The binder covers a surface of the MepB domain containing protein from Micrococcaceae where strands carrying aromatic and aliphatic side chains are bordered by charged loops. It is a helical minibinder of 91 residues. All structures and binding effects described here are computed, and none is measured.

Target sequence: MWEQWGLPVVDAVPEPESGEYQAHTLYLAGRRAVFRVAKTTPTKVGQFVTLWQRSVAGPIRPFDMSDGVELFVVQAGVGAGLGMFMFPLAVLAHHGVLSVSGKGGKRAMRVYPPDVETTSAQARRTQAWQCEYFLAPDASAERVRALISA

Starting binder sequence: NDEEDDDDIKDYFDIFADEFKSAIKKGGDTPKTYRKFLADLKYLRKMYKKQTKKSEKVEELFEAAIESLEAGKGNLKDILKIMEKIKKLLQ

The predicted pose of the binder on its target:
Amino acid sequence: MWEQWGLPVVDAVPEPESGEYQAHTLYLAGRRAVFRVAKTTPTKVGQFVTLWQRSVAGPIRPFDMSDGVELFVVQAGVGAGLGMFMFPLAVLAHHGVLSVSGKGGKRAMRVYPPDVETTSAQARRTQAWQCEYFLAPDASAERVRALISA
Amino acid sequence: NDEEDDDDIKDYFDIFADEFKSAIKKGGDTPKTYRKFLADLKYLRKMYKKQTKKSEKVEELFEAAIESLEAGKGNLKDILKIMEKIKKLLQ
Repeated sequence: MWEQWGLPVVDAVPEPESGEYQAHTLYLAGRRAVFRVAKTTPTKVGQFVTLWQRSVAGPIRPFDMSDGVELFVVQAGVGAGLGMFMFPLAVLAHHGVLSVSGKGGKRAMRVYPPDVETTSAQARRTQAWQCEYFLAPDASAERVRALISA
Repeated sequence: NDEEDDDDIKDYFDIFADEFKSAIKKGGDTPKTYRKFLADLKYLRKMYKKQTKKSEKVEELFEAAIESLEAGKGNLKDILKIMEKIKKLLQ
């Protein structure tokens, strides 16, 4: 899966929760990453994926800018449209997915691979920025390196 | 950019229900399991309060489940059934 891009996965560890989304932490090119596989849901276009941590006290919380994760990697799409979103930390923070100093952020996100037909204006805007970070299996090594370095 | 997307409440119900079922199988009804359920139900109620259409029945179901968990007395499987009832009423 990563080998066609020349990105060996290092130290993959399953997370305690979100196993249905194949939640792991791992390293790519020395950068700490969170991995998920998004799921199709029956009532909405696009795919759904958890992106939260469980606090010791019990409540879930978003990933925070300070958590030490540099890349958020979401496998998404079906069949020939299967690929990988490679979201840098700053991108998710800019779009309100990560919390900053414990404020804001989301505990899950909906992703829209390029071949999904989005119908609402909000979904189209979300798809547009997300797809800037989407890698098809045949993506060039140059494009892969650019997204990971971003 | 600025607010949580509350359109995904049904997806959150499915996720929390699956995690609760798993937690019950692993640890049973421990204080940690009760705290986890309580935290997640409060989060779902927060999401529900952002909905434009709300019903008194759903609010009563949330209150009953949360009060049972706060008292430390609720049967966890019964609380899962309350969650499923709430989810059906969202449809």

## Design 1: F16Y and Y43D

In the starting binder, F16 on helix 2 rests against target I60, and Y43 on helix 3 against I60 and R107. The pair of replacements F16Y and Y43D is a predicted regression from the start, which remains the running best. The model cannot place this binder reliably, so contacts explain nothing here, and neither replacement can be singled out.

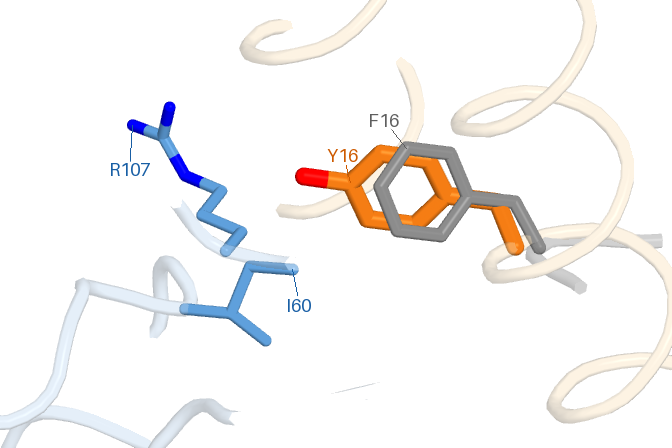
F16Y near target I60 and R107, with the old side chain gray, the new one orange and target residues blue. Throughout, dashed lines are the polar contacts of just the one model drawn; the text goes by what most predictions agree on, which may be fewer bonds.

## Design 2: I15A

Binder I15, on helix 2, lies against target Y21, F48 and T50. I15A is a predicted upgrade to binding and is carried forward. The binder shifts, and A15 meets target W52. Binder E19 also reaches W52, and K36 and D40 gain hydrogen bonds involving backbone atoms at R54 and I60, while F16 leaves I60. The smaller side chain probably lets the helices settle into a better fit.

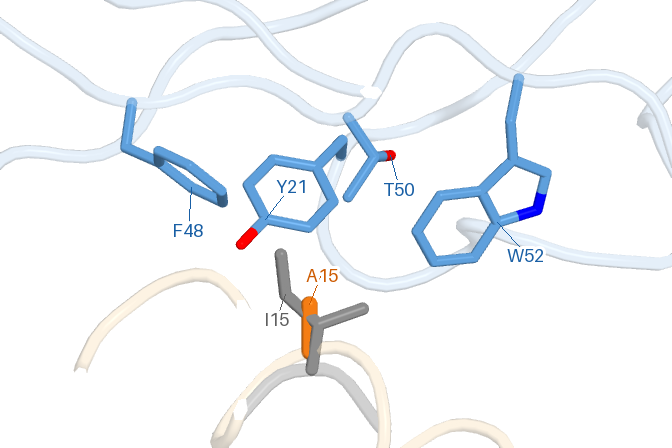
I15A with target Y21, F48, T50 and W52.

## Design 3: Y43W

Binder Y43 now lies against target R107 and hydrogen-bonds to it. Y43W boosts predicted binding and joins I15A in the running best. W43 keeps the packing without the hydrogen bond, while binder Y12 gains contact with F48 and a hydrogen bond to the A108 backbone. The broader indole ring may be a better partner for arginine's flat, charged end.

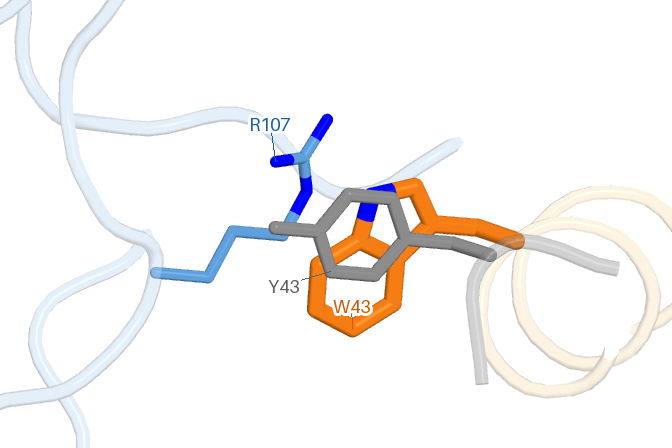
Y43W with target R107.

## Design 4: D11P and S22R

On helix 2, binder D11 touches target T41 and F48 and forms a salt bridge with R110, whereas S22 has no stable partner. With D11P and S22R, the binder is predicted to hold the target less firmly, and both are dropped. R22 pairs with target E20, but P11 retains only F48, and binder Y12 loses its bond to A108. The missing charge or proline's backbone constraint may outweigh the new pairing, though the replacements are not tested separately.

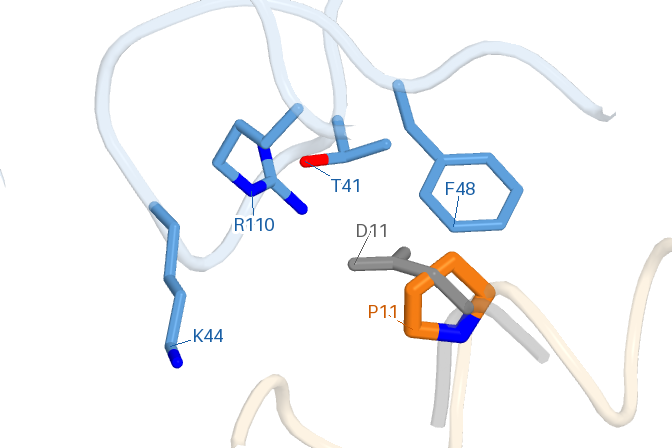
D11P with target T41, K44, F48 and R110.

## Design 5: E19N

Binder E19, on helix 2, hydrogen-bonds to the backbone of target S18 and contacts W52 and the like-charged E17. E19N is expected to impair binding and is not kept. N19 preserves the hydrogen bond but reaches neither E17 nor W52. The lost packing seems to matter more than any relief of repulsion.

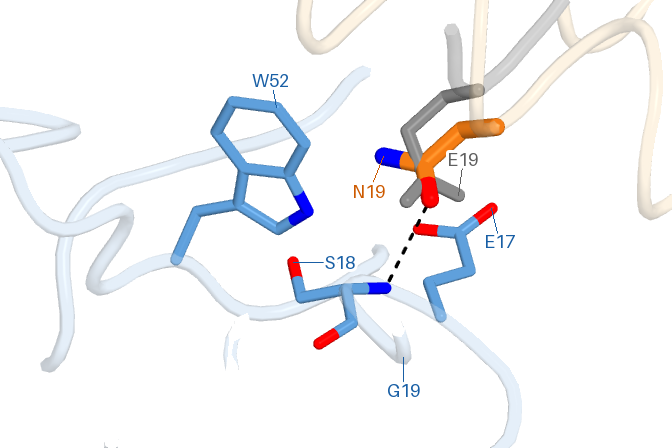
E19N with target E17, S18, G19 and W52.

## Design 6: D8E

Binder D8, in the loop before helix 2, forms salt bridges with target K44 and R110 and lies against F48. Carrying D8E, the binder forms a weaker predicted interaction than the running best, which stands. E8 only grazes K44, and binder Y12 loses F48. Since the charge is unchanged, the extra methylene probably puts the carboxylate out of register.

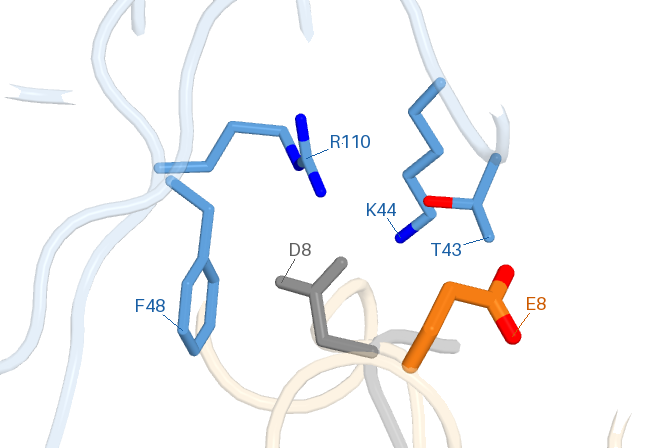
D8E with target T43, K44, F48 and R110.

## Design 7: K32L

Binder K32, on helix 3, makes no lasting contact with the target. K32L brings essentially no predicted change from the running best and is not adopted. L32 also finds no partner, suggesting that this position lies outside the interface.

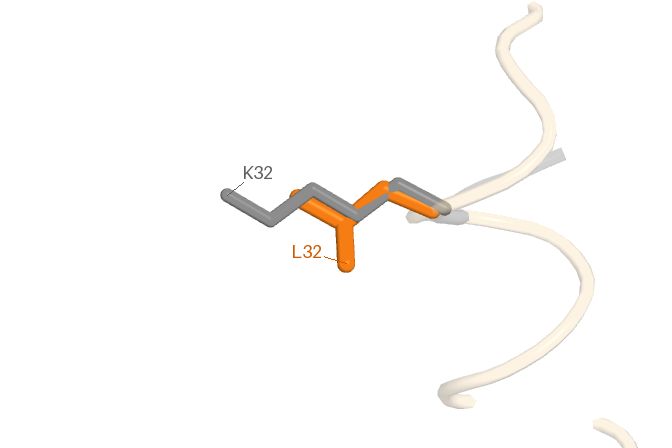
K32L, with no target residue near enough to be drawn.

## Design 8: F37D

Binder F37, on helix 3, only brushes target E17 and R54. F37D is a predicted downgrade to binding and is discarded. D37 has no stable target contact, and binder D40 no longer packs against I60. The phenyl ring may support the helix's placement, although its sparse contacts leave the cause uncertain.

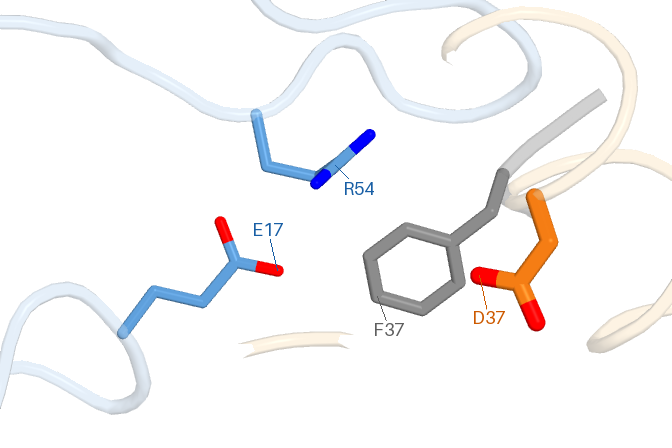
F37D with target E17 and R54.

## Design 9: D40Y

Binder D40, on helix 3, forms a salt bridge with target R54, touches I60 and hydrogen-bonds to the I60 backbone. D40Y sharply reduces predicted binding, so aspartate stays. Y40 hydrogen-bonds to E17 and R54 and lies against W52, R54 and I60, but the binder shifts. Binder D8 loses its salt bridge with R110, D11 its packing on T41, and Y12 its contact with F48. The new contacts apparently cannot offset the lost charge pairing and the displacement.

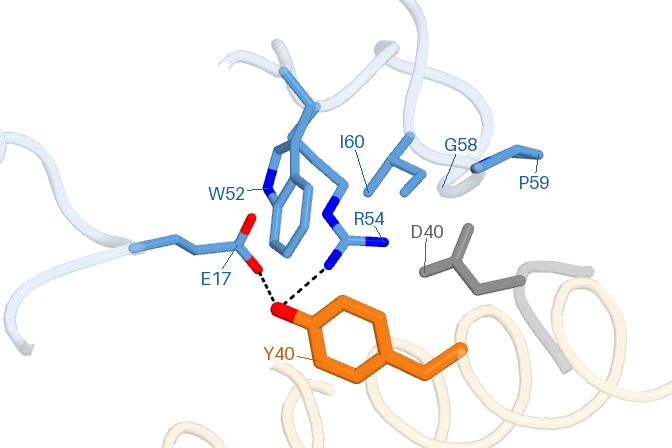
D40Y with target E17, W52, R54, G58, P59 and I60.

## Design 10: E4L

Binder E4, on helix 1, touches target K106 and engages R107 through a salt bridge and a hydrogen bond to its backbone. With E4L, the modelled binder holds the target less firmly, and the replacement is dropped. L4 makes no lasting contact, although binder D11 gains a hydrogen bond to T41. An acidic side chain probably helps tether helix 1 to this basic loop.

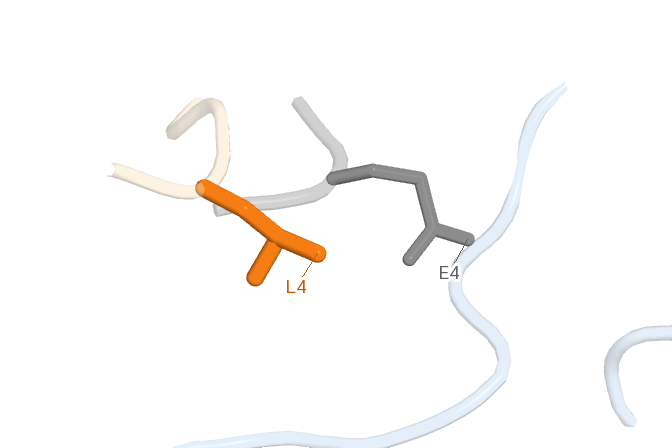
E4L, with the old binder laid onto the new pose and no target residue near enough to be drawn.

## Design 11: E19K

E19K reverses the charge of the binder residue that contacts target E17, S18 and W52. It is expected to impair binding severely and is not kept. K19 touches E20 and W52 but loses the S18 hydrogen bond and approaches the positive R54. The binder shifts, separating A15 from W52 and D40 from I60. Together with E19N, this suggests that glutamate's reach and charge both suit the site, despite the nearby E17.

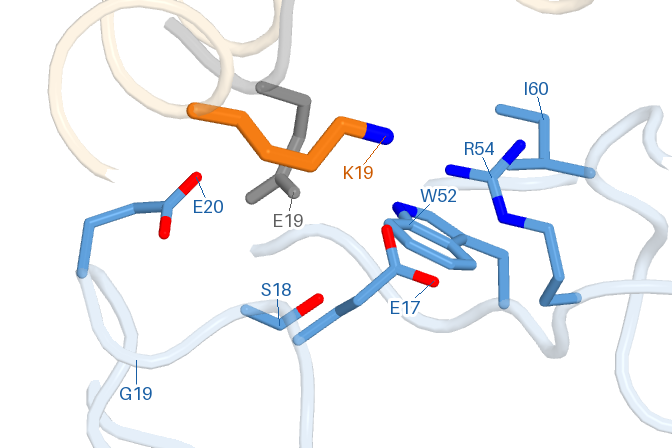
E19K with target E17, S18, G19, E20, W52, R54 and I60.

## Design 12: D40P

D40P replaces the binder aspartate that pairs with target R54 and bonds to the I60 backbone. The predicted interaction is far weaker than that of the running best, which is retained. P40 keeps only packing against I60, while binder D6 gains a salt bridge with K106. Both tyrosine and proline forfeit the R54 salt bridge, a plausible shared cause, and proline may also distort helix 3.

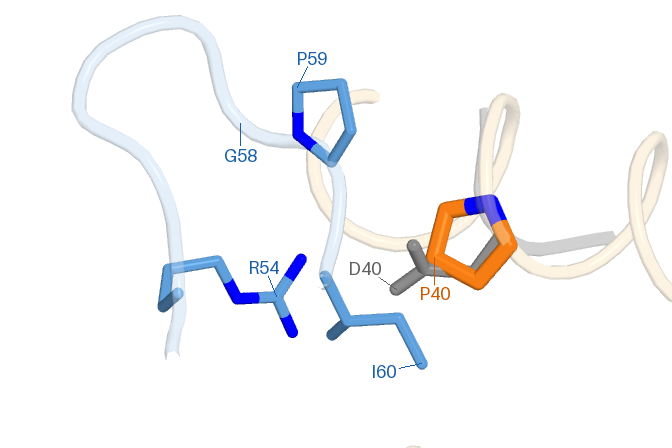
D40P with target R54, G58, P59 and I60.

## Design 13: Y12M and F16L

On helix 2, binder Y12 contacts target F48, R107 and A108 and hydrogen-bonds to the A108 backbone, while F16 has no stable partner. Y12M with F16L is a predicted improvement, and both enter the running best. M12 lies against W52, R107 and A108, and L16 against W52 and I60. Binder D11 gains hydrogen bonds to T41 and T43, and E4 a backbone hydrogen bond with K44, though D40 loses I60. Flexible aliphatic side chains may fit around W52 better than rings do, but the credit belongs to the pair.

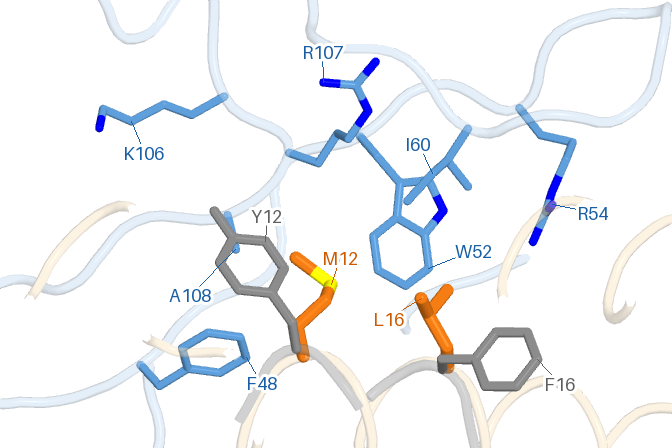
Y12M and F16L with target F48, W52, R54, I60, K106, R107 and A108.

## Design 14: E19L and W43K

Binder E19 still contacts target E17, S18 and W52, and W43 now lies against both I60 and R107. E19L with W43K is a large predicted downgrade, and neither is kept. L19 touches only E17, while K43 loses I60 and sets a positive charge beside R107. Lost contacts and repulsion could both contribute, in unknown shares.

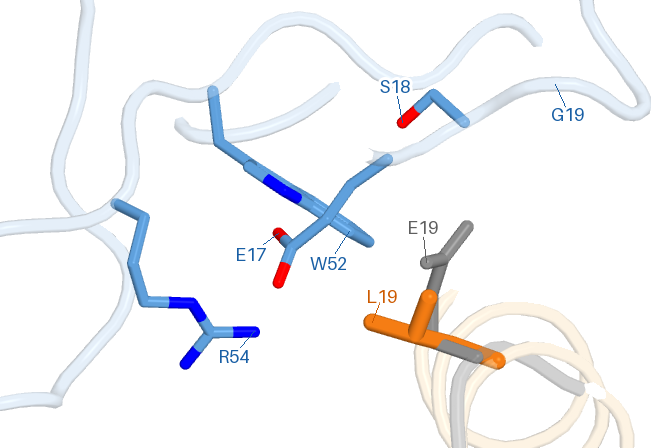
E19L with target E17, S18, G19, W52 and R54.

## Design 15: K36Q

Binder K36, on helix 3, rests against target R54. K36Q leaves predicted binding about as it was and is not adopted. Q36 makes the same contact, while binder D40 regains its bond to the I60 backbone and E4 loses its bond with K44. Packing here appears not to need a charge.

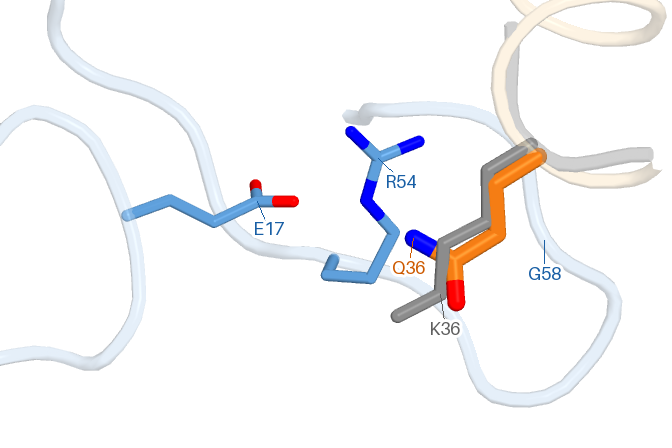
K36Q with target E17, R54 and G58.

## The resulting binder

Design 13 is the best overall, carrying Y12M, I15A, F16L and Y43W. Its interface is modelled with confidence, and its predicted binding is far better than that of the start.

Final binder sequence: NDEEDDDDIKDMFDALADEFKSAIKKGGDTPKTYRKFLADLKWLRKMYKKQTKKSEKVEELFEAAIESLEAGKGNLKDILKIMEKIKKLLQ

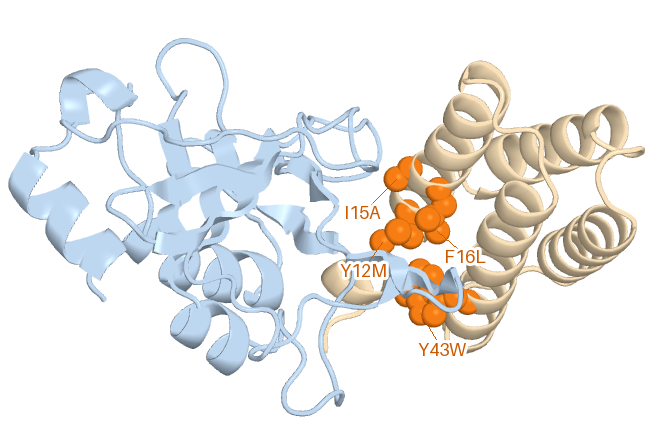
The whole final complex, with the target pale blue, the binder pale orange and side chains that differ from the start as orange spheres.

## What the target wants

The predictions favor a nonpolar core around target W52 and I60, with a small residue at binder position 15 and the aliphatic pair M12 and L16. They favor a broad aromatic ring at position 43, against I60 and R107.

Around this core they favor acidic binder residues: D8 for target K44 and R110, D40 for R54, E19 for W52 and the S18 backbone, E4 near the basic loops, and probably D11 for T41, T43 and R110. Positions 32 and 36 tolerate the replacements tried.

The predictions argue against lengthening D8, shortening E19 or reversing its charge, placing tyrosine or proline at position 40, removing the acid at position 4, and exchanging F37 for aspartate. Charged residues at position 43 and proline at position 11 also look unfavorable, though each appears only alongside another replacement.